# Side-chain replacements in a minibinder for a prepilin-type protein

The target is the prepilin-type cleavage/methylation domain-containing protein from an Oceanospirillaceae bacterium.

Target sequence: MVRAKVQGFSLLEVNMAMAILALGMGGIMTSYLAVGHRVQYGYQQQQAQLIIEQMVAVLPLYGEHIAWLQAQSSPTHKPQQCWRGQVCDQQQMLKTWWAYWAGYIAKYLPAGKCSLTCQGTCISGGRLQIQISWQGGALIPSNCESRHCLTIDWPL

Starting binder sequence: NSSSSDAGLTLEERMENEQRRQTKEMYKQSQKDQKGFTKYFKKAGDKKPAKIVKATLERIKEQDKAV

Structure prediction before any mutation:
Amino acid sequence: MVRAKVQGFSLLEVNMAMAILALGMGGIMTSYLAVGHRVQYGYQQQQAQLIIEQMVAVLPLYGEHIAWLQAQSSPTHKPQQCWRGQVCDQQQMLKTWWAYWAGYIAKYLPAGKCSLTCQGTCISGGRLQIQISWQGGALIPSNCESRHCLTIDWPL
Amino acid sequence: NSSSSDAGLTLEERMENEQRRQTKEMYKQSQKDQKGFTKYFKKAGDKKPAKIVKATLERIKEQDKAV
Repeated sequence: MVRAKVQGFSLLEVNMAMAILALGMGGIMTSYLAVGHRVQYGYQQQQAQLIIEQMVAVLPLYGEHIAWLQAQSSPTHKPQQCWRGQVCDQQQMLKTWWAYWAGYIAKYLPAGKCSLTCQGTCISGGRLQIQISWQGGALIPSNCESRHCLTIDWPL
Repeated sequence: NSSSSDAGLTLEERMENEQRRQTKEMYKQSQKDQKGFTKYFKKAGDKKPAKIVKATLERIKEQDKAV
């Protein structure tokens, strides 16, 4: 009596099994990346919130120099020596603050940027808008086109 | 697959631990920076920004504890 060894699966069954494994493995990987992205986003949001709250508290102290700061526009990676206890005037001190915030955001948020915009005037009677933005992830919806952002706007 | 929520526990823990470590390092540097601002404003006798920096420093300390 010849005993035949039966290969247990048709080509279709093998293809379906491979497809199911691929979907299962893809699903596990997608779920794992989504959890990691949510945790990462949570910390990024906390970091942005910390900085923007300080910006909101500090900028009004330098209100007459905000238009000048806006014209400077370019953050530097070298903070003014005021940060290290040197004596500075108010414009130098404001530039030191801005360089600090921009450097912090650029260091700790992926592609992090901050901007300052006046609505109307940069002194009493206008509004000041601050935005911090950073690189958006594919798995967490971006609220500023392709980026995450945090925006605060208030009257001067 | 019912194991998808469990399958990433060790990998998830490693990602969270690395993110926590980076966040703690960031808070340590932020505290150092705020202490530098505090020192400057105390020396200059400028009380308004000194008060703001102190409040920020306390907020950073609380967030550092939470991590």

Every structure and outcome here is a computational prediction, and none comes from an experiment.

## Helix 1 and the target's tyrosines and loop

Step 1. What is the call on E16→V, S30→F and D33→F in the starting binder: keep, cut or indifferent?

Result: Cut; predicted binding worsens sharply. In the starting design, E16 grazes target V39, S30 hydrogen-bonds to target Y104, and D33 lies against target Y100. The variant cannot be placed reliably, perhaps because two new rings crowd those tyrosines. The starting design remains the current lead.

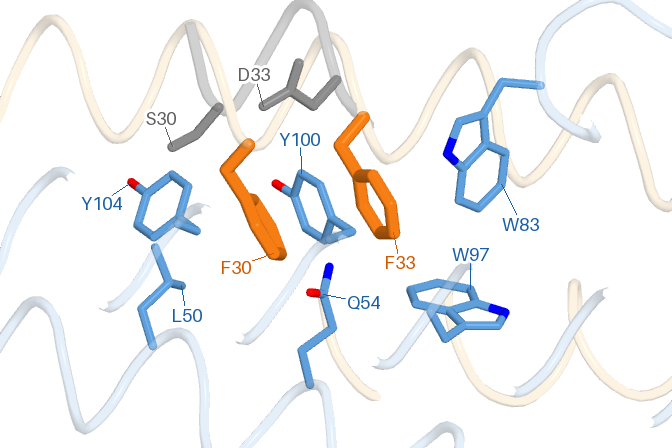
Binder D33→F and S30→F near target Y100 and Y104, with old side chains gray, new ones orange and target residues blue. Each close-up shows one of several predicted models, with close polar atoms joined by dashes; some don't hold up in repeat predictions, and the text doesn't count them.

Step 2. Would the variant with Q29→E and S30→A bind more weakly than the current lead, or more strongly?

Result: More strongly, the prediction says. Q29 only brushes target Y108, whereas E29 hydrogen-bonds to it, forms a salt bridge with target K107 and meets target Y104. A30 rests against Y104, with a backbone hydrogen bond in place of serine's bond. A small side chain may let the helix settle closer, since binder T23, M26 and Y27 also gain contacts. Both replacements are carried forward.

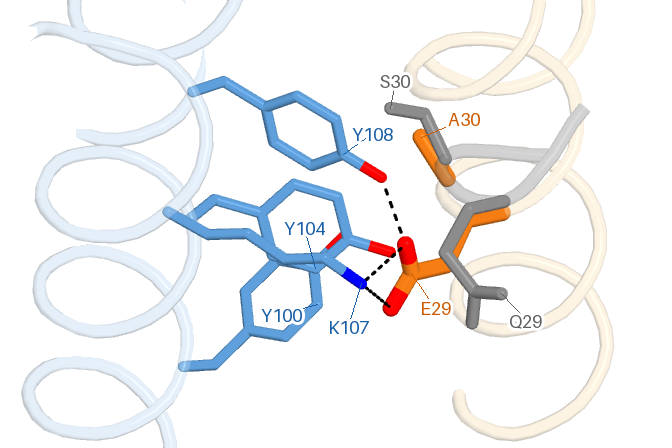
Binder Q29→E and S30→A beside target Y104, K107 and Y108.

Step 3. Could G36→L and Y40→D give the binder a tighter hold?

Result: No, the predicted hold is far looser, with no dependable pose. G36 sits at the edge of target W83. Y40 covers target C82, W83, V87 and M93 and hydrogen-bonds to the backbone of C88. A short, charged aspartate probably suits this largely nonpolar patch poorly, and leucine may lack room.

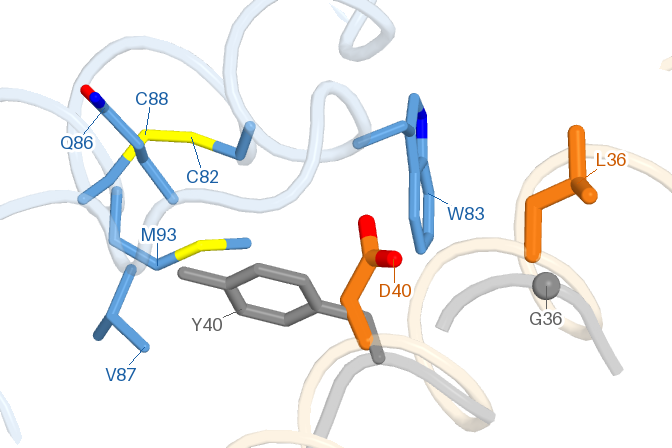
Binder Y40→D and G36→L, laid onto the earlier pose, near target C82, W83, V87 and M93.

Step 4. What do Q19→S, T23→V and E29→M do to predicted binding?

Result: Decline, and a steep one. Q19 lies along target Q40 and Y43, T23 hydrogen-bonds to target Q47, and E29 pairs with target K107. Serine has less reach, while valine and methionine lack the polar groups they replace. No trustworthy complex emerges to show which change matters most.

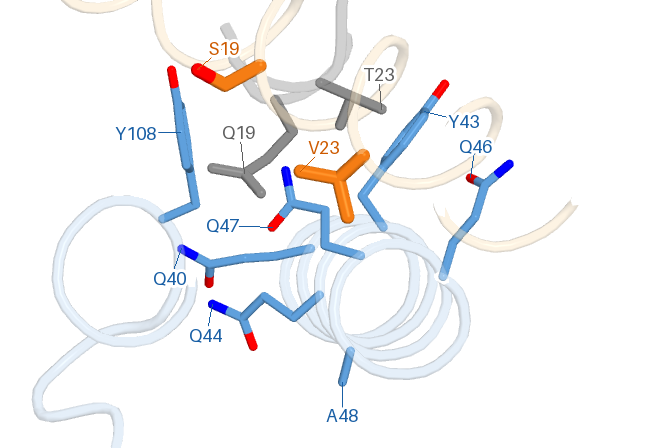
Binder Q19→S and T23→V, laid onto the earlier pose, near target Q40, Y43 and Q47.

Step 5. Relative to the current lead, is the variant with T23→L and A44→G a tighter or a looser binder?

Result: Much looser in the model, which cannot settle on a pose. Leucine removes the hydroxyl that T23 can offer target Q47 and adds bulk beside target Y43. Glycine removes the methyl that A44 sets against target V87 and tends to destabilize helices. Either could contribute.

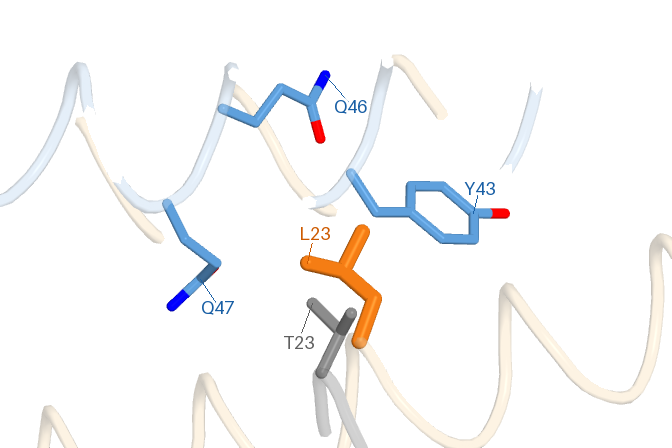
Binder T23→L beside target Y43, Q46 and Q47.

Step 6. Which word fits binding with M15→Q, E29→K and Y40→L: stronger or weaker?

Result: Weaker, by a wide predicted margin, and the placement is uncertain. Glutamine makes the M15 contact with target G36 more polar, and lysine puts a positive charge where E29 faces target K107. Leucine preserves the nonpolar character of position 40 but lacks the ring and hydroxyl that Y40 presents to the target's loop.

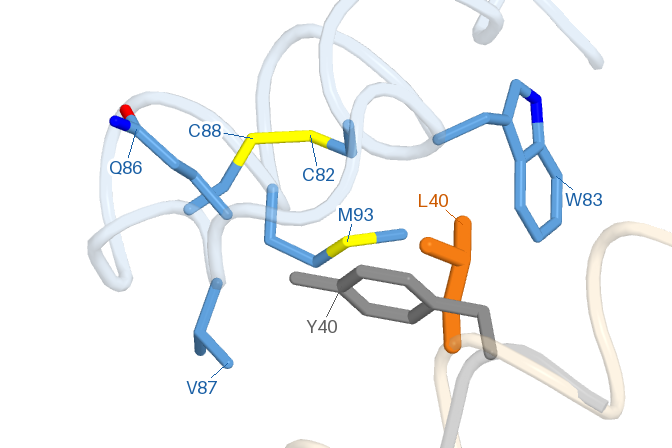
Binder Y40→L, laid onto the earlier pose, near target C82, W83, C88 and M93.

## The aromatic contacts and helix 2

Step 7. Keep, cut or indifferent: what is the call on Q22→F, Q34→W and P49→L?

Result: Keep; predicted binding improves. Like the glutamine before it, W34 hydrogen-bonds to target Q54 and Y100, but its broad ring also presses against both and against target V58 and W97. F22 turns a glancing contact with target Y108 into a firm one. On helix 2, L49 meets target L61 as proline does. The added aromatic surface is a plausible cause, though no replacement is isolated. All three join the current lead.

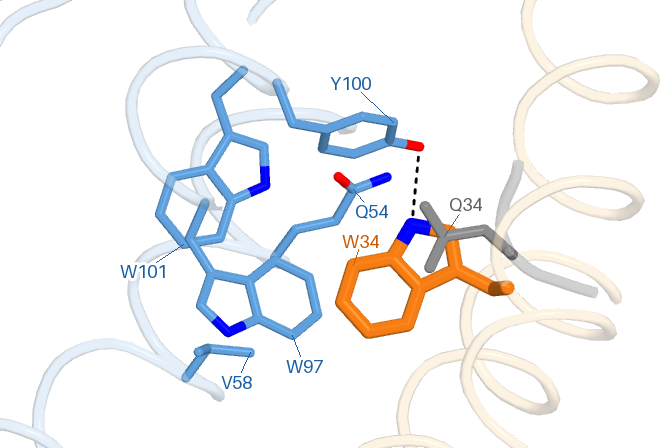
Binder Q34→W among target Q54, V58, W97 and Y100.

Step 8. Would L11→F, Q31→I and D64→E make binding weaker or stronger?

Result: Stronger, according to the model. L11 touches target Y32, and the larger F11 reaches target G36 as well, where the absence of a side chain leaves room for a ring. Positions 31 and 64 make no lasting target contact before or after, though they could act through the binder's fold. The gain comes even as binder R59 loses its salt bridge to target E53. All three replacements are carried forward.

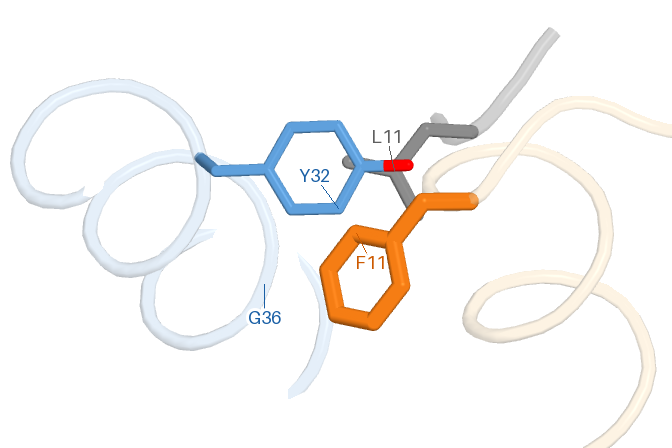
Binder L11→F beside target Y32 and G36.

Step 9. Could E12→K, E29→D and F41→Y tighten the binder's hold?

Result: No, a looser hold is expected. K12 keeps the contact with target V35 and adds V39. The shorter D29 still reaches target K107 and Y108 but lets go of Y104. Y41 hydrogen-bonds to target Y62 and W97 while giving up the contact F41 makes with W83. Binder E16 and R20 also come away from target Y43. With gains and losses so mixed, the contacts point to no single cause.

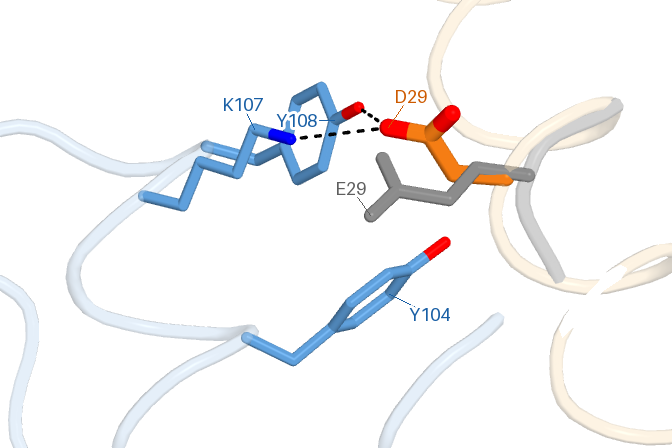
Binder E29→D near target Y104, K107 and Y108.

Step 10. What is the predicted effect of Y27→L, F41→Y and T56→Q on binding?

Result: None. L27 meets target L50 just as tyrosine does, and Q56 leans on target A57, which threonine only skims. Y41 again trades target W83 for hydrogen bonds to Y62 and W97, so it seems a tolerable exchange and an unlikely sole cause of the decline in step 9. The current lead stays.

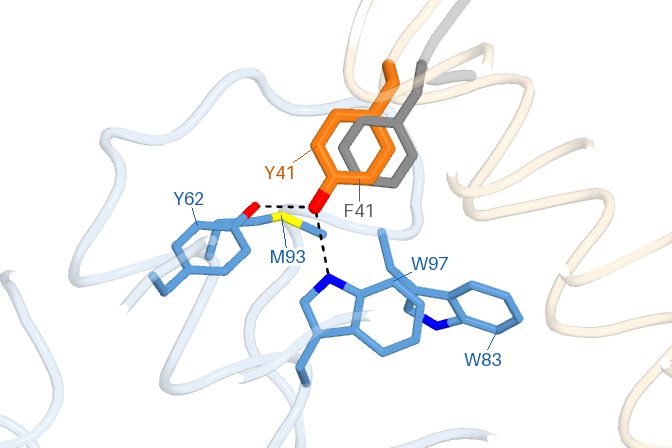
Binder F41→Y among target Y62, W83, M93 and W97.

Step 11. Against the current lead, is the variant with E25→D, K48→D and I60→H tighter or looser?

Result: Neither; predicted affinity is about the same. Position 25 stays on the fringe of target Y108, and D48 drops lysine's contact with target L61. H60 stays against target L50 and hydrogen-bonds to Q54, while binder W34 loses its own bond to that glutamine. These helix 2 positions appear forgiving, but nothing is carried forward.

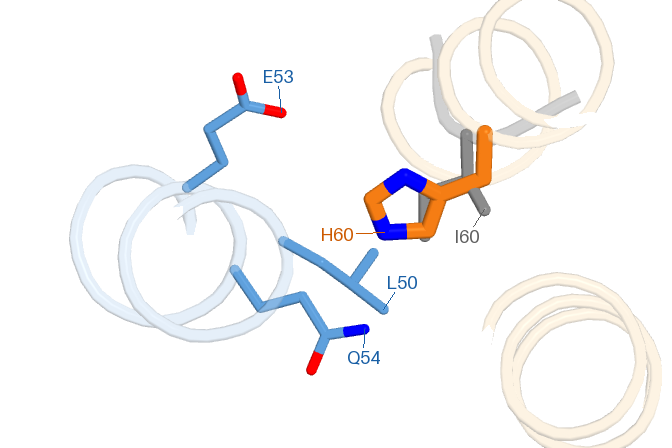
Binder I60→H near target L50, E53 and Q54.

Step 12. Stronger or weaker: which describes binding with F11→Y, E25→V and L49→F?

Result: Neither; it is modelled as about equal. Y11 covers target Y32 and G36 just as phenylalanine does, suggesting that the hydroxyl adds little. V25 remains peripheral to target Y108. F49 extends from target L61 to Y62, yet the set brings no net benefit and is not adopted.

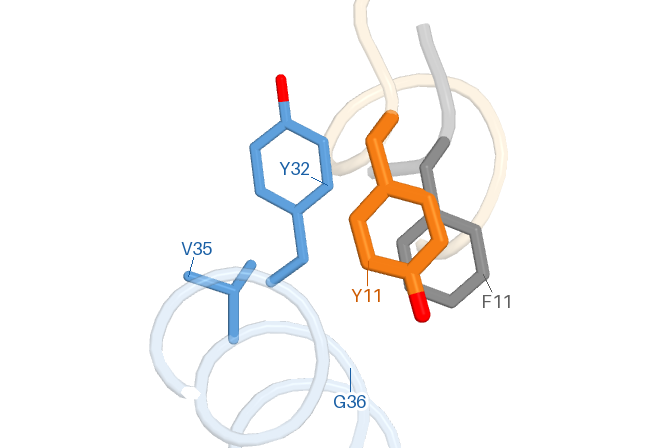
Binder F11→Y beside target Y32, V35 and G36.

## The central face of helix 1

Step 13. What is the call on M15→F, Q19→Y and A30→F: keep, cut or indifferent?

Result: Cut; computed binding worsens. F15 adds target V39 to its contact with G36, while Y19 leaves V39 and hydrogen-bonds to target Q40. Where alanine meets only target Y104, F30 also reaches L50, I51, Q54 and Y100. However, its backbone bond to Y104 disappears, and binder M26 loses L50 and Y104. The ring may be displacing a well-fitted neighbor, so touching more residues need not mean fitting better.

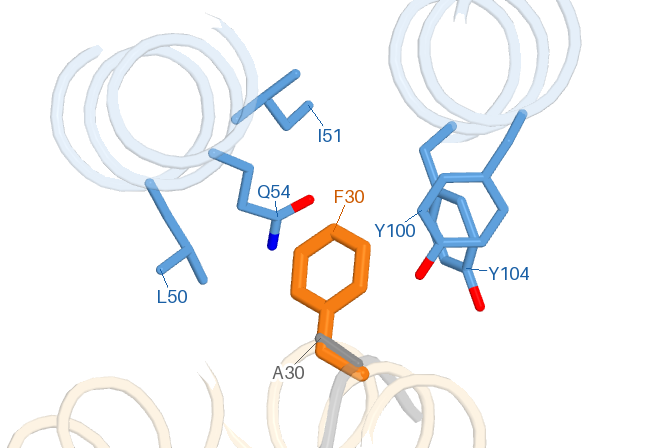
Binder A30→F among target L50, I51, Q54, Y100 and Y104.

Step 14. Would the variant with F22→M and E25→L bind more weakly than the current lead, or more strongly?

Result: Probably neither; the predictions are roughly equal. Methionine lies against target Y108 as F22 does, so a flexible nonpolar chain seems able to stand in for the ring. L25, like glutamate, hardly reaches that tyrosine. The current lead is unchanged.

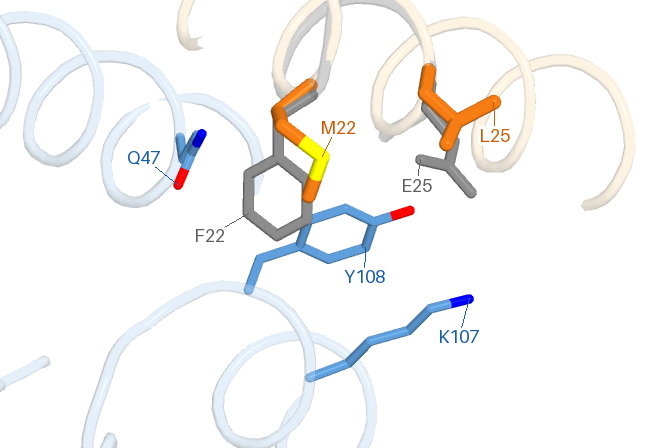
Binder F22→M and E25→L near target Q47, K107 and Y108.

Step 15. Could F11→R and W34→V give the binder a firmer grip?

Result: No, the modelled grip is much looser. R11 retains target Y32 but loses G36. V34 only skims target Q54 and Y100, forfeiting tryptophan's hydrogen bonds to them and its contacts with V58 and W97. Binder D33 also loses its bond to Y100. Valine is probably too short and cannot supply the polar contacts, though arginine may share the blame.

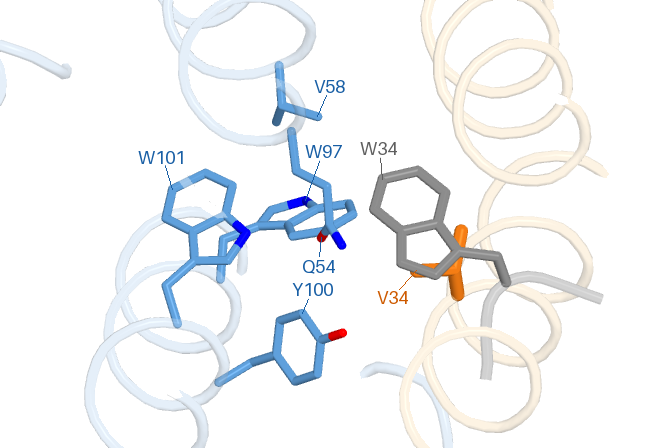
Binder W34→V near target Q54, V58, W97 and Y100.

Step 16. How is binding predicted to respond to M26→Q, W34→K and Q63→Y?

Result: Decline, so severe that no credible pose remains. M26 nestles among target Q47, L50, I51, Y104 and Y108, a mostly nonpolar setting where an amide is likely costly to bury. Lysine brings a charge to the site W34 fills beside target V58 and W97. On helix 2, tyrosine replaces a glutamine that hydrogen-bonds to target E53.

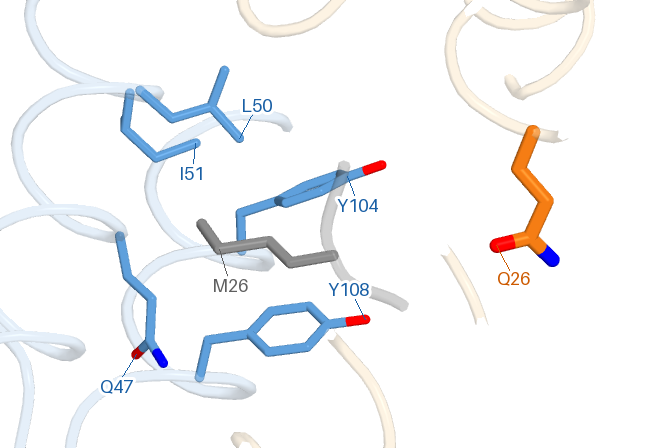
Binder M26→Q, laid onto the earlier pose, among target Q47, L50, I51, Y104 and Y108.

Step 17. Relative to the current lead, do T23→Y and A30→L make a tighter or a looser binder?

Result: A far looser one, by prediction. Y23 touches target Y43 and Q47 but lacks threonine's hydrogen bond to Q47 and its contact with Q46. L30 touches target Y104 without alanine's backbone bond. Between them, binder M26 loses target L50 and I51. As in step 13, bulk near this methionine may hold it away from the target.

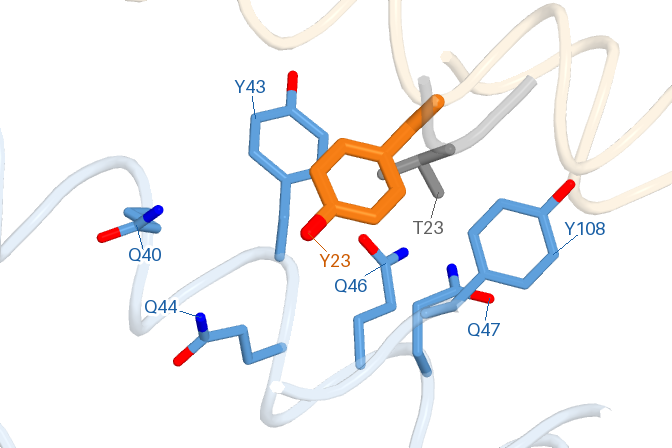
Binder T23→Y beside target Y43, Q46 and Q47.

Step 18. Which word suits binding with E16→D, R20→K and E29→Q: stronger or weaker?

Result: Neither; it is expected to be about equal. D16 and K20 conserve both charge and contacts at target Y43. Q29 still lies against target Y104 but loses the salt bridge to K107 and the hydrogen bonds to Y104 and Y108. Those bonds therefore seem dispensable here, hinting that S30→A matters in step 2. The current lead stays.

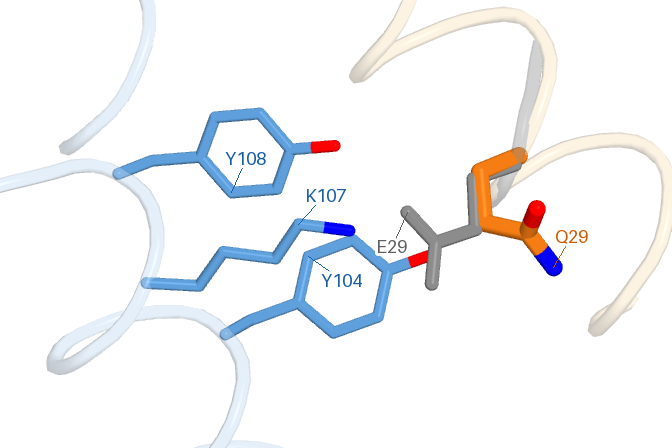
Binder E29→Q near target Y104, K107 and Y108.

Step 19. Keep, cut or indifferent: what is the call on E25→M, E29→I and F37→Y?

Result: Cut; predicted binding worsens greatly, and the pose becomes unreliable. E25 is marginal to target Y108 and accepts other nonpolar residues in steps 12 and 14, so suspicion falls on the remaining two. Isoleucine puts a branched, nonpolar group where E29 meets target Y104 and K107. Tyrosine adds a hydroxyl that may find no room where F37 sits among target W83, W97 and Y100.

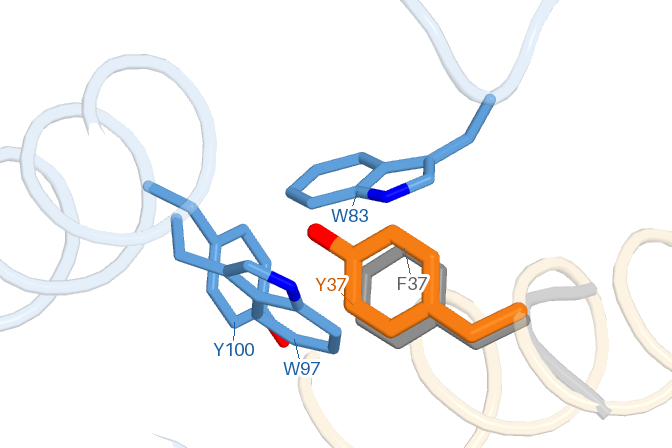
Binder F37→Y, laid onto the earlier pose, among target W83, W97 and Y100.

## The whole interface

The best design is the one from step 8, carrying L11→F, Q22→F, Q29→E, S30→A, Q31→I, Q34→W, P49→L and D64→E. It is predicted to bind far better than the starting design, with a confidently modelled interface.

Final binder sequence: NSSSSDAGLTFEERMENEQRRFTKEMYKEAIKDWKGFTKYFKKAGDKKLAKIVKATLERIKEQEKAV

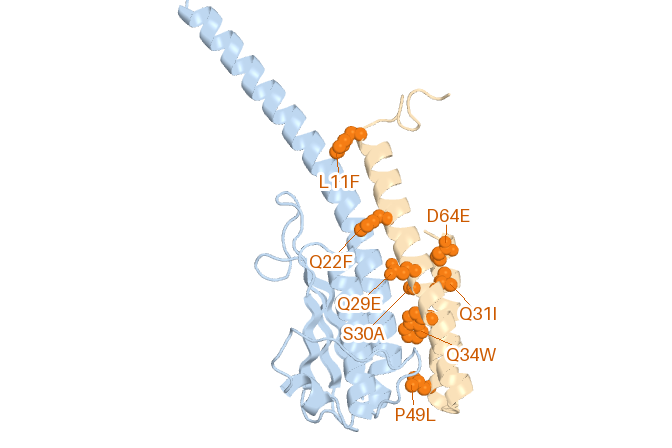
The final complex, with the target pale blue, the binder pale orange and side chains that differ from the start shown as orange spheres.

Because replacements are tested in groups, the preferences at single positions are inferences. The predictions favor an interface carried by binder helix 1, with M26 fitted among target L50, I51, Y104 and Y108. On either side, they favor small residues: T23, which hydrogen-bonds to target Q47, and A30 against target Y104. Position 34 suits tryptophan, which combines polar bonds to target Q54 and Y100 with nonpolar contact at V58 and W97. Aromatic residues at binder 37, 40 and 41 cover the patch around target W83, M93 and W97.

Toward the edges, the predictions favor a ring at binder 11 over target Y32 and G36, phenylalanine or methionine at 22 against target Y108, and glutamate or glutamine at 29. Binder position 25 and the helix 2 positions 48, 49, 56 and 60 leave more freedom. They disfavor designs with bulk at 23 or 30, an amide at 26, valine or lysine at 34, a hydroxyl on the ring at 37, or a non-aromatic residue at 40.